Designing a nanobody against an archaeal HEAT repeat protein

An arginine, long and positively charged, projects from the helical surface where the starting nanobody is modelled to sit. The target it belongs to is a HEAT repeat domain-containing protein from a Euryarchaeota archaeon, possibly just one domain of it.

Target sequence: MPRDPEREAFVERVKAIDRVFKAGDVDGTLGLLPALMAMGAERPILSQKKSHYVGSLALRCLRKGDAKSAIRFLDFADANIRDDHLIPMLRDERAKFRKEAVRATAPGAATG

Starting nanobody: EVQLVESGGGLVQAGGSLRLSCAASGRTFLDLIMGWFRQAPGKERTFVARIIVFLGITYYADSVKGRFTISRDNAKNTVYLQMNSLKPEDTAIYYCAAPDIASPVFDEYYWGQGTQVTVSS

Here is the predicted structure of the unmutated complex.
Amino acid sequence: MPRDPEREAFVERVKAIDRVFKAGDVDGTLGLLPALMAMGAERPILSQKKSHYVGSLALRCLRKGDAKSAIRFLDFADANIRDDHLIPMLRDERAKFRKEAVRATAPGAATG
Amino acid sequence: EVQLVESGGGLVQAGGSLRLSCAASGRTFLDLIMGWFRQAPGKERTFVARIIVFLGITYYADSVKGRFTISRDNAKNTVYLQMNSLKPEDTAIYYCAAPDIASPVFDEYYWGQGTQVTVSS
């Protein structure tokens, strides 16, 4: 695969955002994502990495029991990532994460 | 960084079975999305199977559906690929992989060393 500076810059931006997420700052993470989405908007490979990364944020929220934050990341992805640049597996994966997150917030699913 | 170590490859007759193992370390296992790829001689590496470890959700290439099963053992931090009804065209080096989502290092995936599977007719 050819390397290019835009792809490398994208990866560095993800690292910076992920430091904010690892610090527990969901609102800050969400605030930084729009700049990431603007990078390489016409590039299918970057759309796939965007979907993969935001899906990872949602999954990590689900694992911690924070289904509401997972839904916020999934809503962001649905609004900001071009579906026509995604392979079907990534769209299907995001839909499955949403199904699980919604189930976890449904009445009778939580005990607290 | 994720470290992935494959095992379980070997020589088997057509119609036989093998189980590959991939032990993961360096990150929390339940955070991983893991998969198997294979590379036949002179061919590009191709997708075989994928599991979202936390949820147990699986995906398969059409060429292996119904014959291969990916699974996990959370206590052992290990993913398995059960390969049944093996055919000569399944002959390849099989690689365990995990996506490199948050790391700037070179590839989109962390890769294991590979394990050879040879299916004789």

Every structure and every effect on binding described here is computed, not measured. Residues are numbered sequentially along each chain, without an antibody numbering scheme.

That arginine is the target's Arg63, and it meets the binder's Leu30 and Asp31 in CDR1 and Phe54 in CDR2. CDR2 also reaches across to the target's Met89, Glu93 and Phe97, while CDR3 touches His52 and Ser56. Each variant carries one binder substitution and is compared with the running best, initially the starting nanobody.

1. What does E108D do, shortening an acidic side chain in CDR3? Prediction: affinity is expected to stay about the same. Neither residue keeps a lasting hold on the target. The binder's neighbouring Asp107 gains a salt bridge to target Lys49, without evident benefit, and the starting design remains the running best.

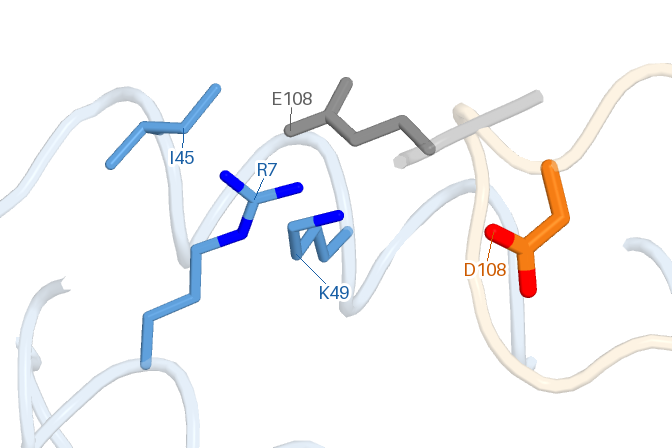
E108D near target Arg7, Ile45 and Lys49, with the old side chain gray, the new one orange and target residues blue. Each close-up shows one of several predicted models, with close polar atoms joined by dashes; the description keeps to bonds found in a majority of the models.

2. How does R50Q fare, replacing a CDR2 arginine with neutral glutamine? Prediction: the variant is predicted to bind worse. The binder's Arg50 lies against target Met89 and forms a salt bridge with Glu93. With glutamine the complex cannot be modelled reliably, so losing the charge pair is a likely but unconfirmed cause. Arginine stays.

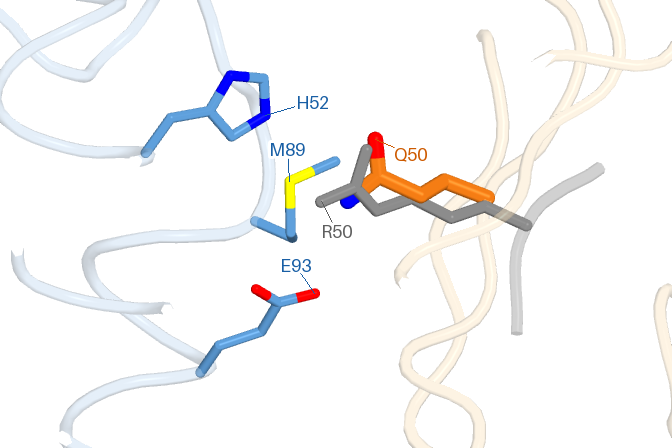
R50Q with target His52, Met89 and Glu93.

3. What follows from P104W, which puts tryptophan in place of a CDR3 proline? Prediction: it is expected to enhance affinity. Proline only grazes target Val11 and Lys15, whereas tryptophan rests against His52 and hydrogen bonds to it. The whole binder shifts: its Ile57 reaches target Phe97, its Thr58 backbone bonds to Lys96 and its Ile101 meets Leu59, while its Leu30 and Leu55 lose contacts. The gain may reflect both the large ring and the new seating. This variant becomes the running best.

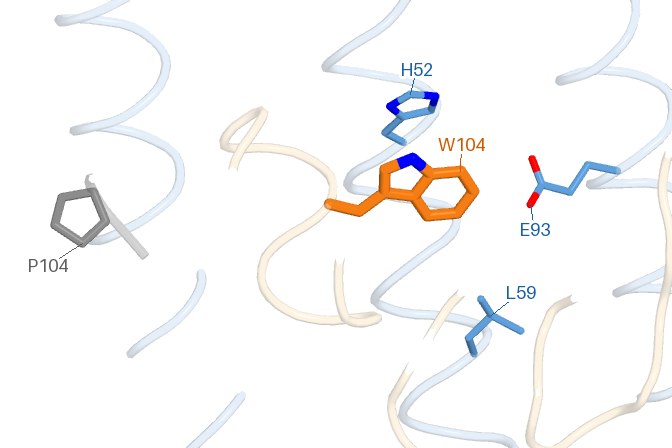
P104W with target His52, Leu59 and Glu93, the old binder laid onto the new pose.

4. And P99I, exchanging another CDR3 proline for isoleucine? Prediction: this variant is predicted to bind far better. In this pose, neither residue has a persistent target contact. Elsewhere, the binder's Trp104 gains target Ser56 and Leu59 and its Leu30 returns to Arg63, while its Phe106 leaves Lys15 and its Asp107 loses a salt bridge to Arg7. Removing proline's backbone constraint may let the loop settle more snugly. P99I is carried forward alongside P104W.

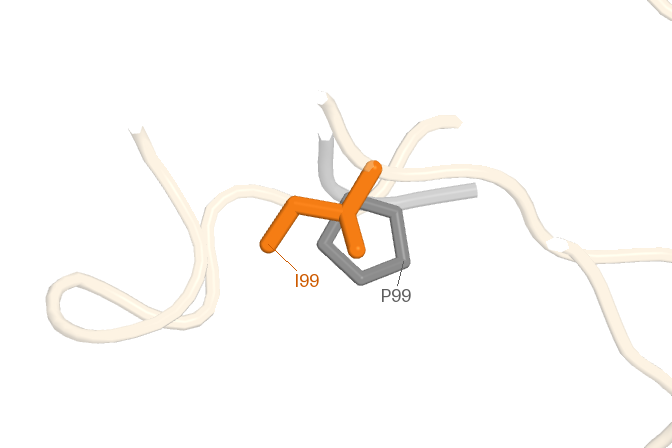
P99I, with no target residue close enough to be drawn.

5. What is the effect of D107E, a longer acid in CDR3? Prediction: binding is predicted to be essentially unchanged. Aspartate forms a salt bridge with target Lys49, and glutamate makes a hydrogen bond to Gln48 instead. Neither polar link appears preferable, and the running best stands.

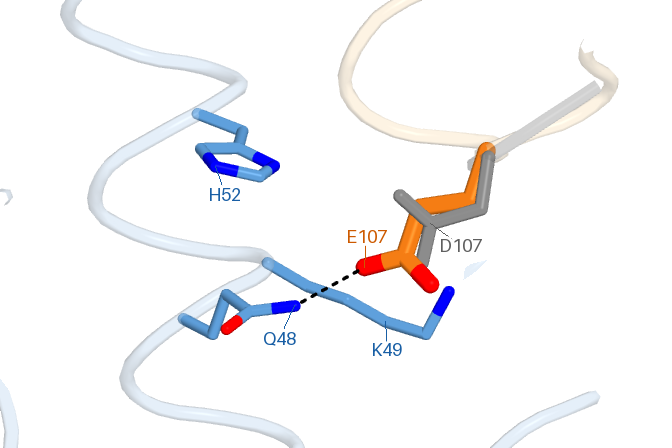
D107E with target Gln48, Lys49 and His52.

6. How does the design respond to Y59D, an acid for an aromatic ring in CDR2? Prediction: little change in affinity is expected. Tyrosine lies against target Met89 and Asp92. Aspartate forms a salt bridge with Lys96 but also sits near the like charge of Glu93, so attraction and repulsion may cancel. The binder's Trp104 meanwhile gains a hydrogen bond to target His52 and loses touch with Leu59. The substitution is not kept.

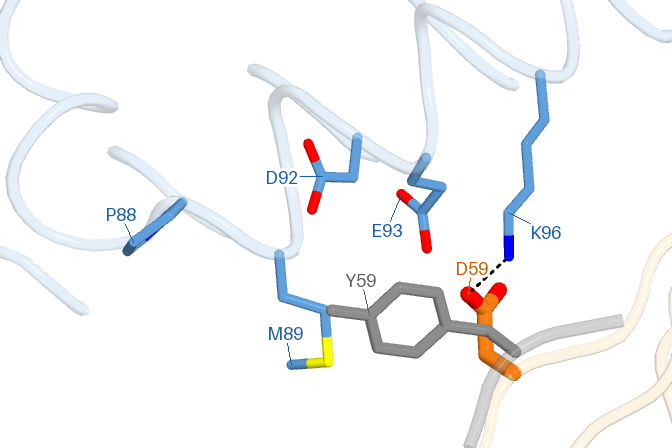
Y59D with target Met89, Asp92, Glu93 and Lys96.

7. What happens with D107N, which removes a CDR3 charge while keeping the size? Prediction: the variant is predicted to bind about equally well. The salt bridge to target Lys49 disappears and nothing durable replaces it. Together with D107E, this suggests the bridge contributes little, as is common for charge pairs exposed to water. The running best keeps aspartate.

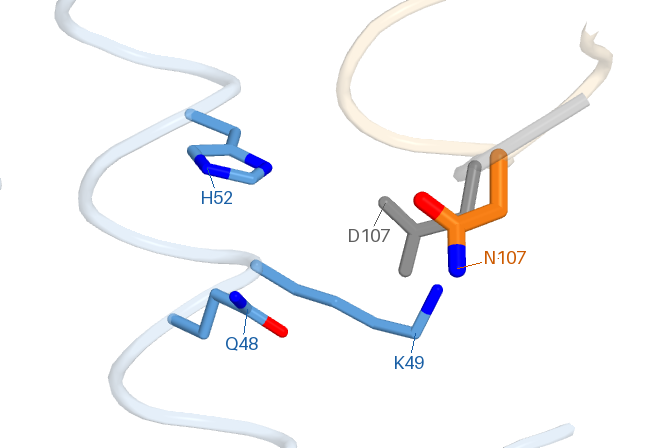
D107N with target Gln48, Lys49 and His52.

8. What comes of I101Q, a polar side chain for a hydrophobic one in CDR3? Prediction: it is expected to reduce affinity sharply. Isoleucine nestles against target Ser56, Leu59 and Arg60. Glutamine still touches the latter pair and makes a backbone hydrogen bond to Ser56, but its amide probably suits this spot poorly, being costly to strip of water. Other contacts rearrange too, and the binder's Trp104 loses target Leu59. Isoleucine is retained.

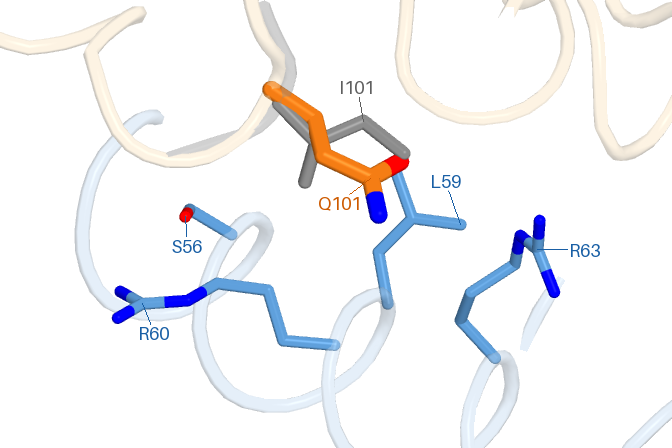
I101Q with target Ser56, Leu59, Arg60 and Arg63.

9. Where does W104S lead, swapping the CDR3 tryptophan for small, polar serine? Prediction: it is predicted to impair binding. Tryptophan spans target His52, Ser56, Leu59 and Phe97, while serine only brushes His52 and Ser56. The binder's Leu55 picks up target Leu59 and Phe97, apparently without making up for the missing ring. The variant is set aside.

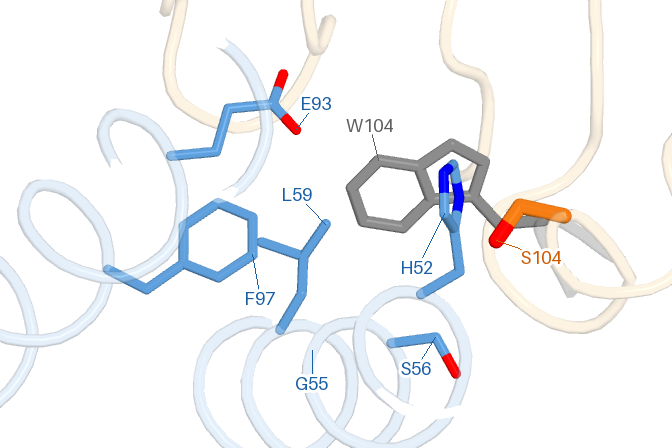
W104S with target His52, Ser56, Leu59 and Phe97.

10. What does an aromatic ring do in CDR2, with I57Y? Prediction: affinity is expected to fall. Isoleucine fits against target Lys96, Phe97 and Glu100, and tyrosine keeps the first two but loses Glu100. A compact branched side chain may follow this helix more closely than a flat ring does. The running best is unchanged.

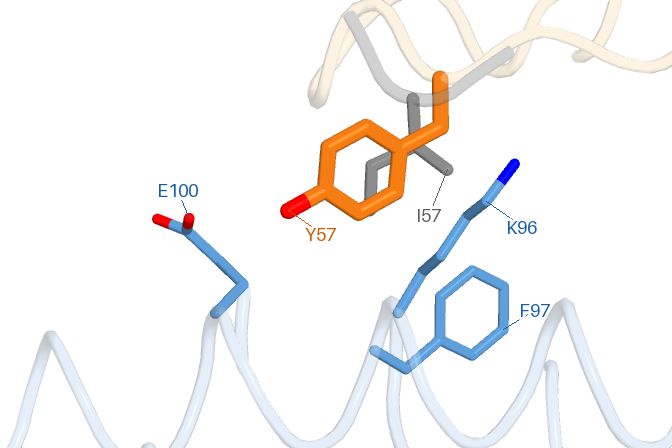
I57Y with target Lys96, Phe97 and Glu100.

11. How does D31I turn out, making an acidic CDR1 position hydrophobic? Prediction: the variant is predicted to bind much worse. Aspartate forms a salt bridge with target Arg63, which isoleucine cannot do. No dependable placement emerges for the variant, so its contacts are unknown, but the result suggests that this charge pair helps anchor the binder. Aspartate stays.

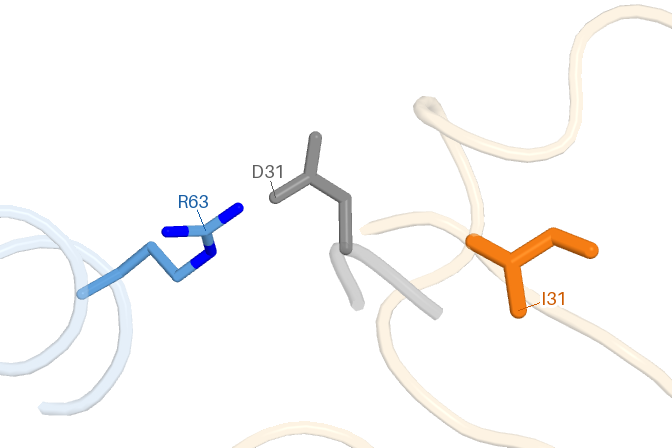
D31I with target Arg63, the variant laid onto the earlier design's pose.

12. What about F106M, trading a CDR3 ring for a flexible chain? Prediction: no real change in binding is predicted. Phenylalanine touches target Val11 and Val14, and methionine touches Val11 and Lys15. Either hydrophobic shape seems able to cover this patch. The running best keeps phenylalanine.

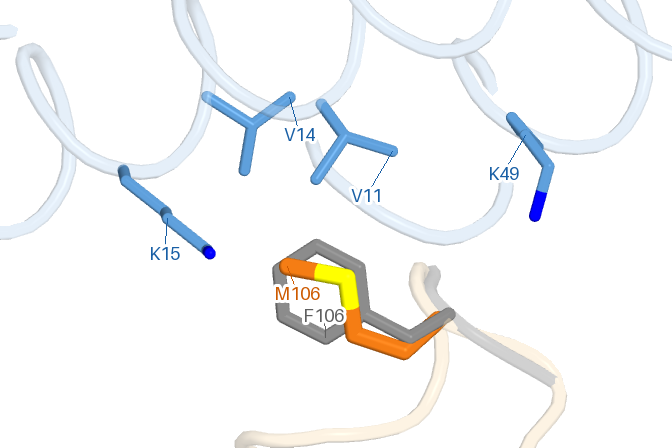
F106M with target Val11, Val14, Lys15 and Lys49.

13. What results from V105F, enlarging a hydrophobic residue in CDR3? Prediction: it is expected to reduce affinity. Valine sits among target Val14, Lys49 and Tyr53, with a backbone hydrogen bond to Lys49. Phenylalanine keeps Val14 and Tyr53 and adds His52, but loses Lys49 and that bond. Nearby binder contacts also change, suggesting that the bulk displaces the loop. Valine is retained.

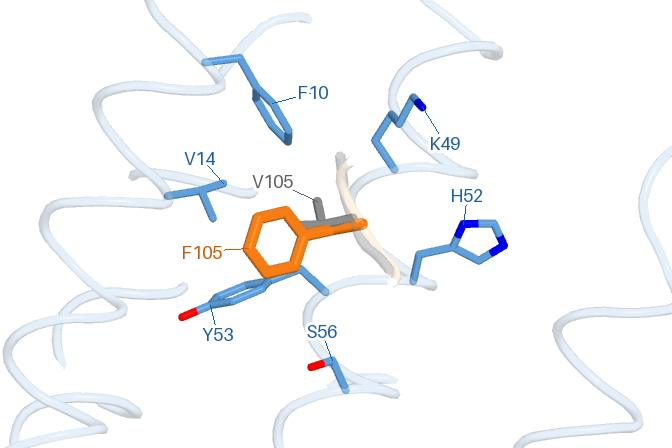
V105F with target Val14, Lys49, His52 and Tyr53.

14. How does W104Y compare, exchanging one CDR3 aromatic for another? Prediction: this variant is predicted to bind worse. Tyrosine holds on to target His52 but gives up Ser56, Leu59 and Phe97, and the binder's Thr58 loses its backbone bond to target Lys96. The breadth of tryptophan's double ring seems to matter beyond aromatic character alone, and tryptophan stays.

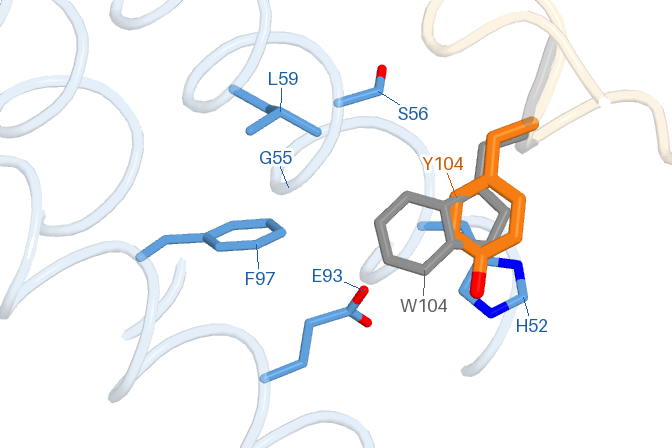
W104Y with target His52, Ser56, Leu59 and Phe97.

15. What does Y59L bring, with leucine replacing the CDR2 tyrosine? Prediction: it is predicted to improve binding. Leucine keeps the contact with target Met89 and lies against Glu93 instead of Asp92, while the binder's Phe106 regains target Lys15. Leucine may fit beside the methionine more neatly than tyrosine, without the charge conflict that aspartate brings. This variant is the new running best.

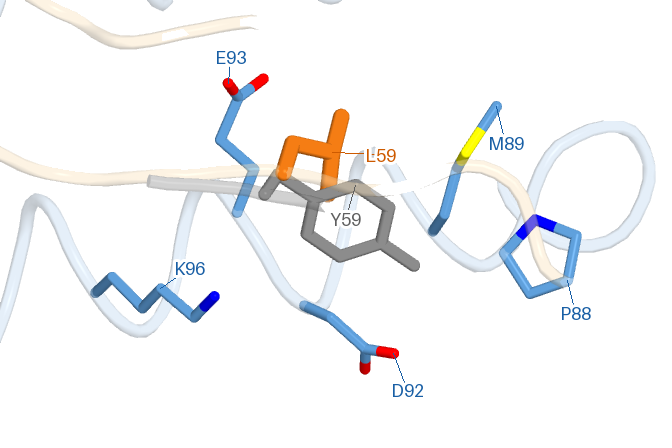
Y59L with target Met89, Asp92, Glu93 and Lys96.

16. What happens when W104P restores the original CDR3 proline in this newer design? Prediction: a large drop in affinity is expected. Tryptophan hydrogen bonds to target His52 and covers it along with Ser56, Leu59 and Phe97. Proline instead lies by Asp18 and Tyr53, and the binder's Val105 loses its backbone bond to target Lys49. The loop's seating appears to depend on tryptophan, which is kept.

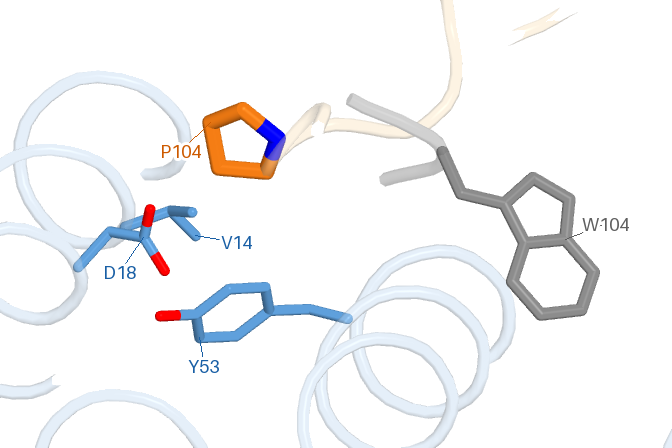
W104P with target Val14, Asp18 and Tyr53, the old binder laid onto the new pose.

17. How does I101V do, trimming one carbon from a CDR3 side chain? Prediction: the variant is predicted to bind about as well. Valine meets the same target residues, Ser56, Leu59 and Arg60, though the binder's Phe47 and Phe54 lose some contact. Set beside I101Q, this suggests that branched, nonpolar character matters more than exact length. The running best keeps isoleucine.

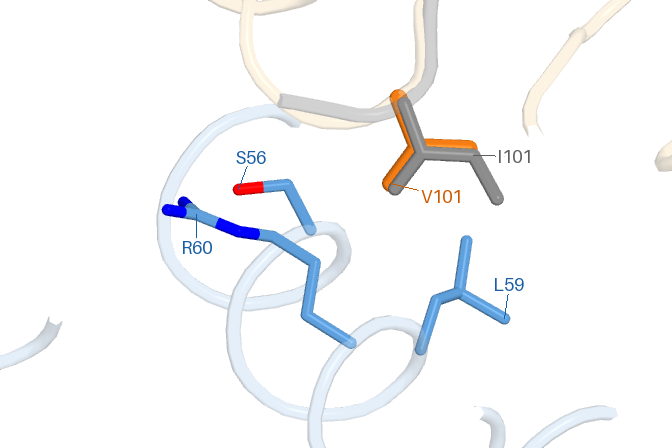
I101V with target Ser56, Leu59 and Arg60.

18. And A102I, adding bulk at the next CDR3 position? Prediction: it is predicted to impair binding severely. Both alanine and isoleucine rest against target Arg60, so the contacts do not explain the drop. Crowding or loop strain is possible. Alanine stays.

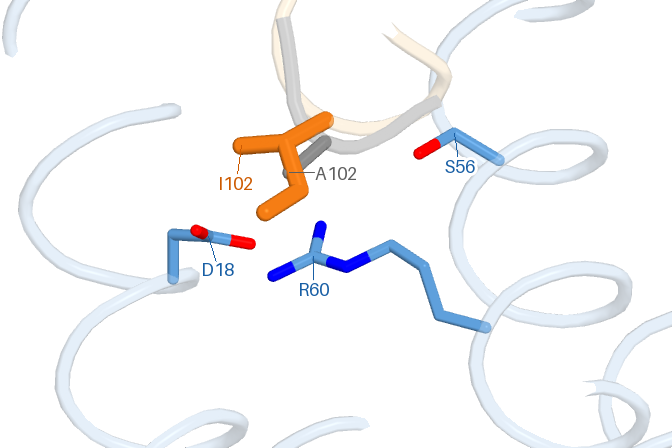
A102I with target Asp18, Ser56 and Arg60.

19. What does F54Y change, adding a hydroxyl to a CDR2 ring? Prediction: affinity is expected to decrease. Phenylalanine lies against target Leu59, Leu62 and Arg63, and tyrosine loses Leu59. The hydroxyl gains no hydrogen bond to the target and may push the ring off this largely hydrophobic patch. The substitution is not kept.

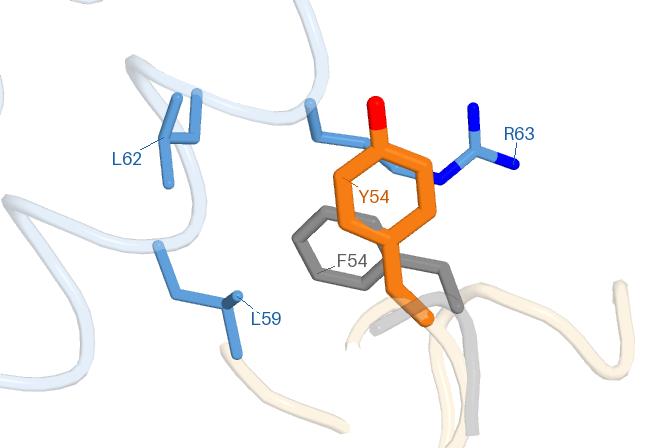
F54Y with target Leu59, Leu62 and Arg63.

The best design overall combines P104W, P99I and Y59L. It is predicted to bind far better than the starting nanobody, and its interface is modelled with confidence.

Final nanobody: EVQLVESGGGLVQAGGSLRLSCAASGRTFLDLIMGWFRQAPGKERTFVARIIVFLGITLYADSVKGRFTISRDNAKNTVYLQMNSLKPEDTAIYYCAAIDIASWVFDEYYWGQGTQVTVSS

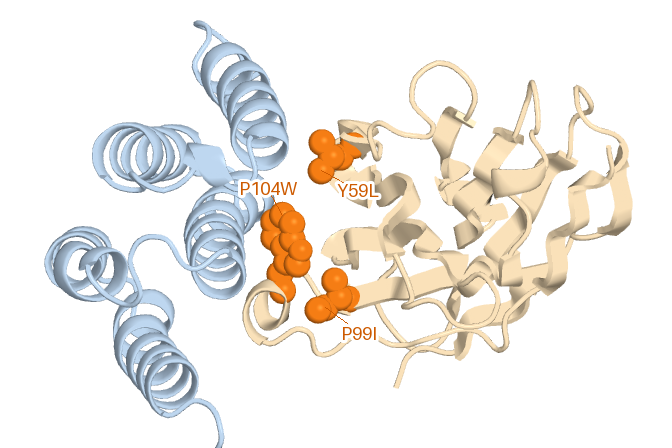
The final complex, with the target pale blue, the binder pale orange and the side chains that differ from the start as orange spheres.

For this target, the predictions favor a hydrophobic centre flanked by charge pairs. At the centre, the binder's Trp104 spans target His52, Ser56, Leu59 and Phe97, and serine, tyrosine and proline all fall short of it. Binder position 101 suits isoleucine or valine, and position 99 does better with isoleucine than proline, probably through loop shape. In CDR2, the preferred residues are Phe54 against the target's leucines, Ile57 by target Phe97, and leucine at binder position 59 beside target Met89. On the flanks, the predictions favor keeping the binder's Asp31 opposite target Arg63 and its Arg50 opposite target Glu93.

Binder positions 106 to 108 tolerate the conservative changes tried. The predictions argue against neutralizing Asp31 or Arg50, adding polar groups at binder positions 54 and 101, and putting bulkier side chains in place of the binder's Ile57, Ala102 or Val105.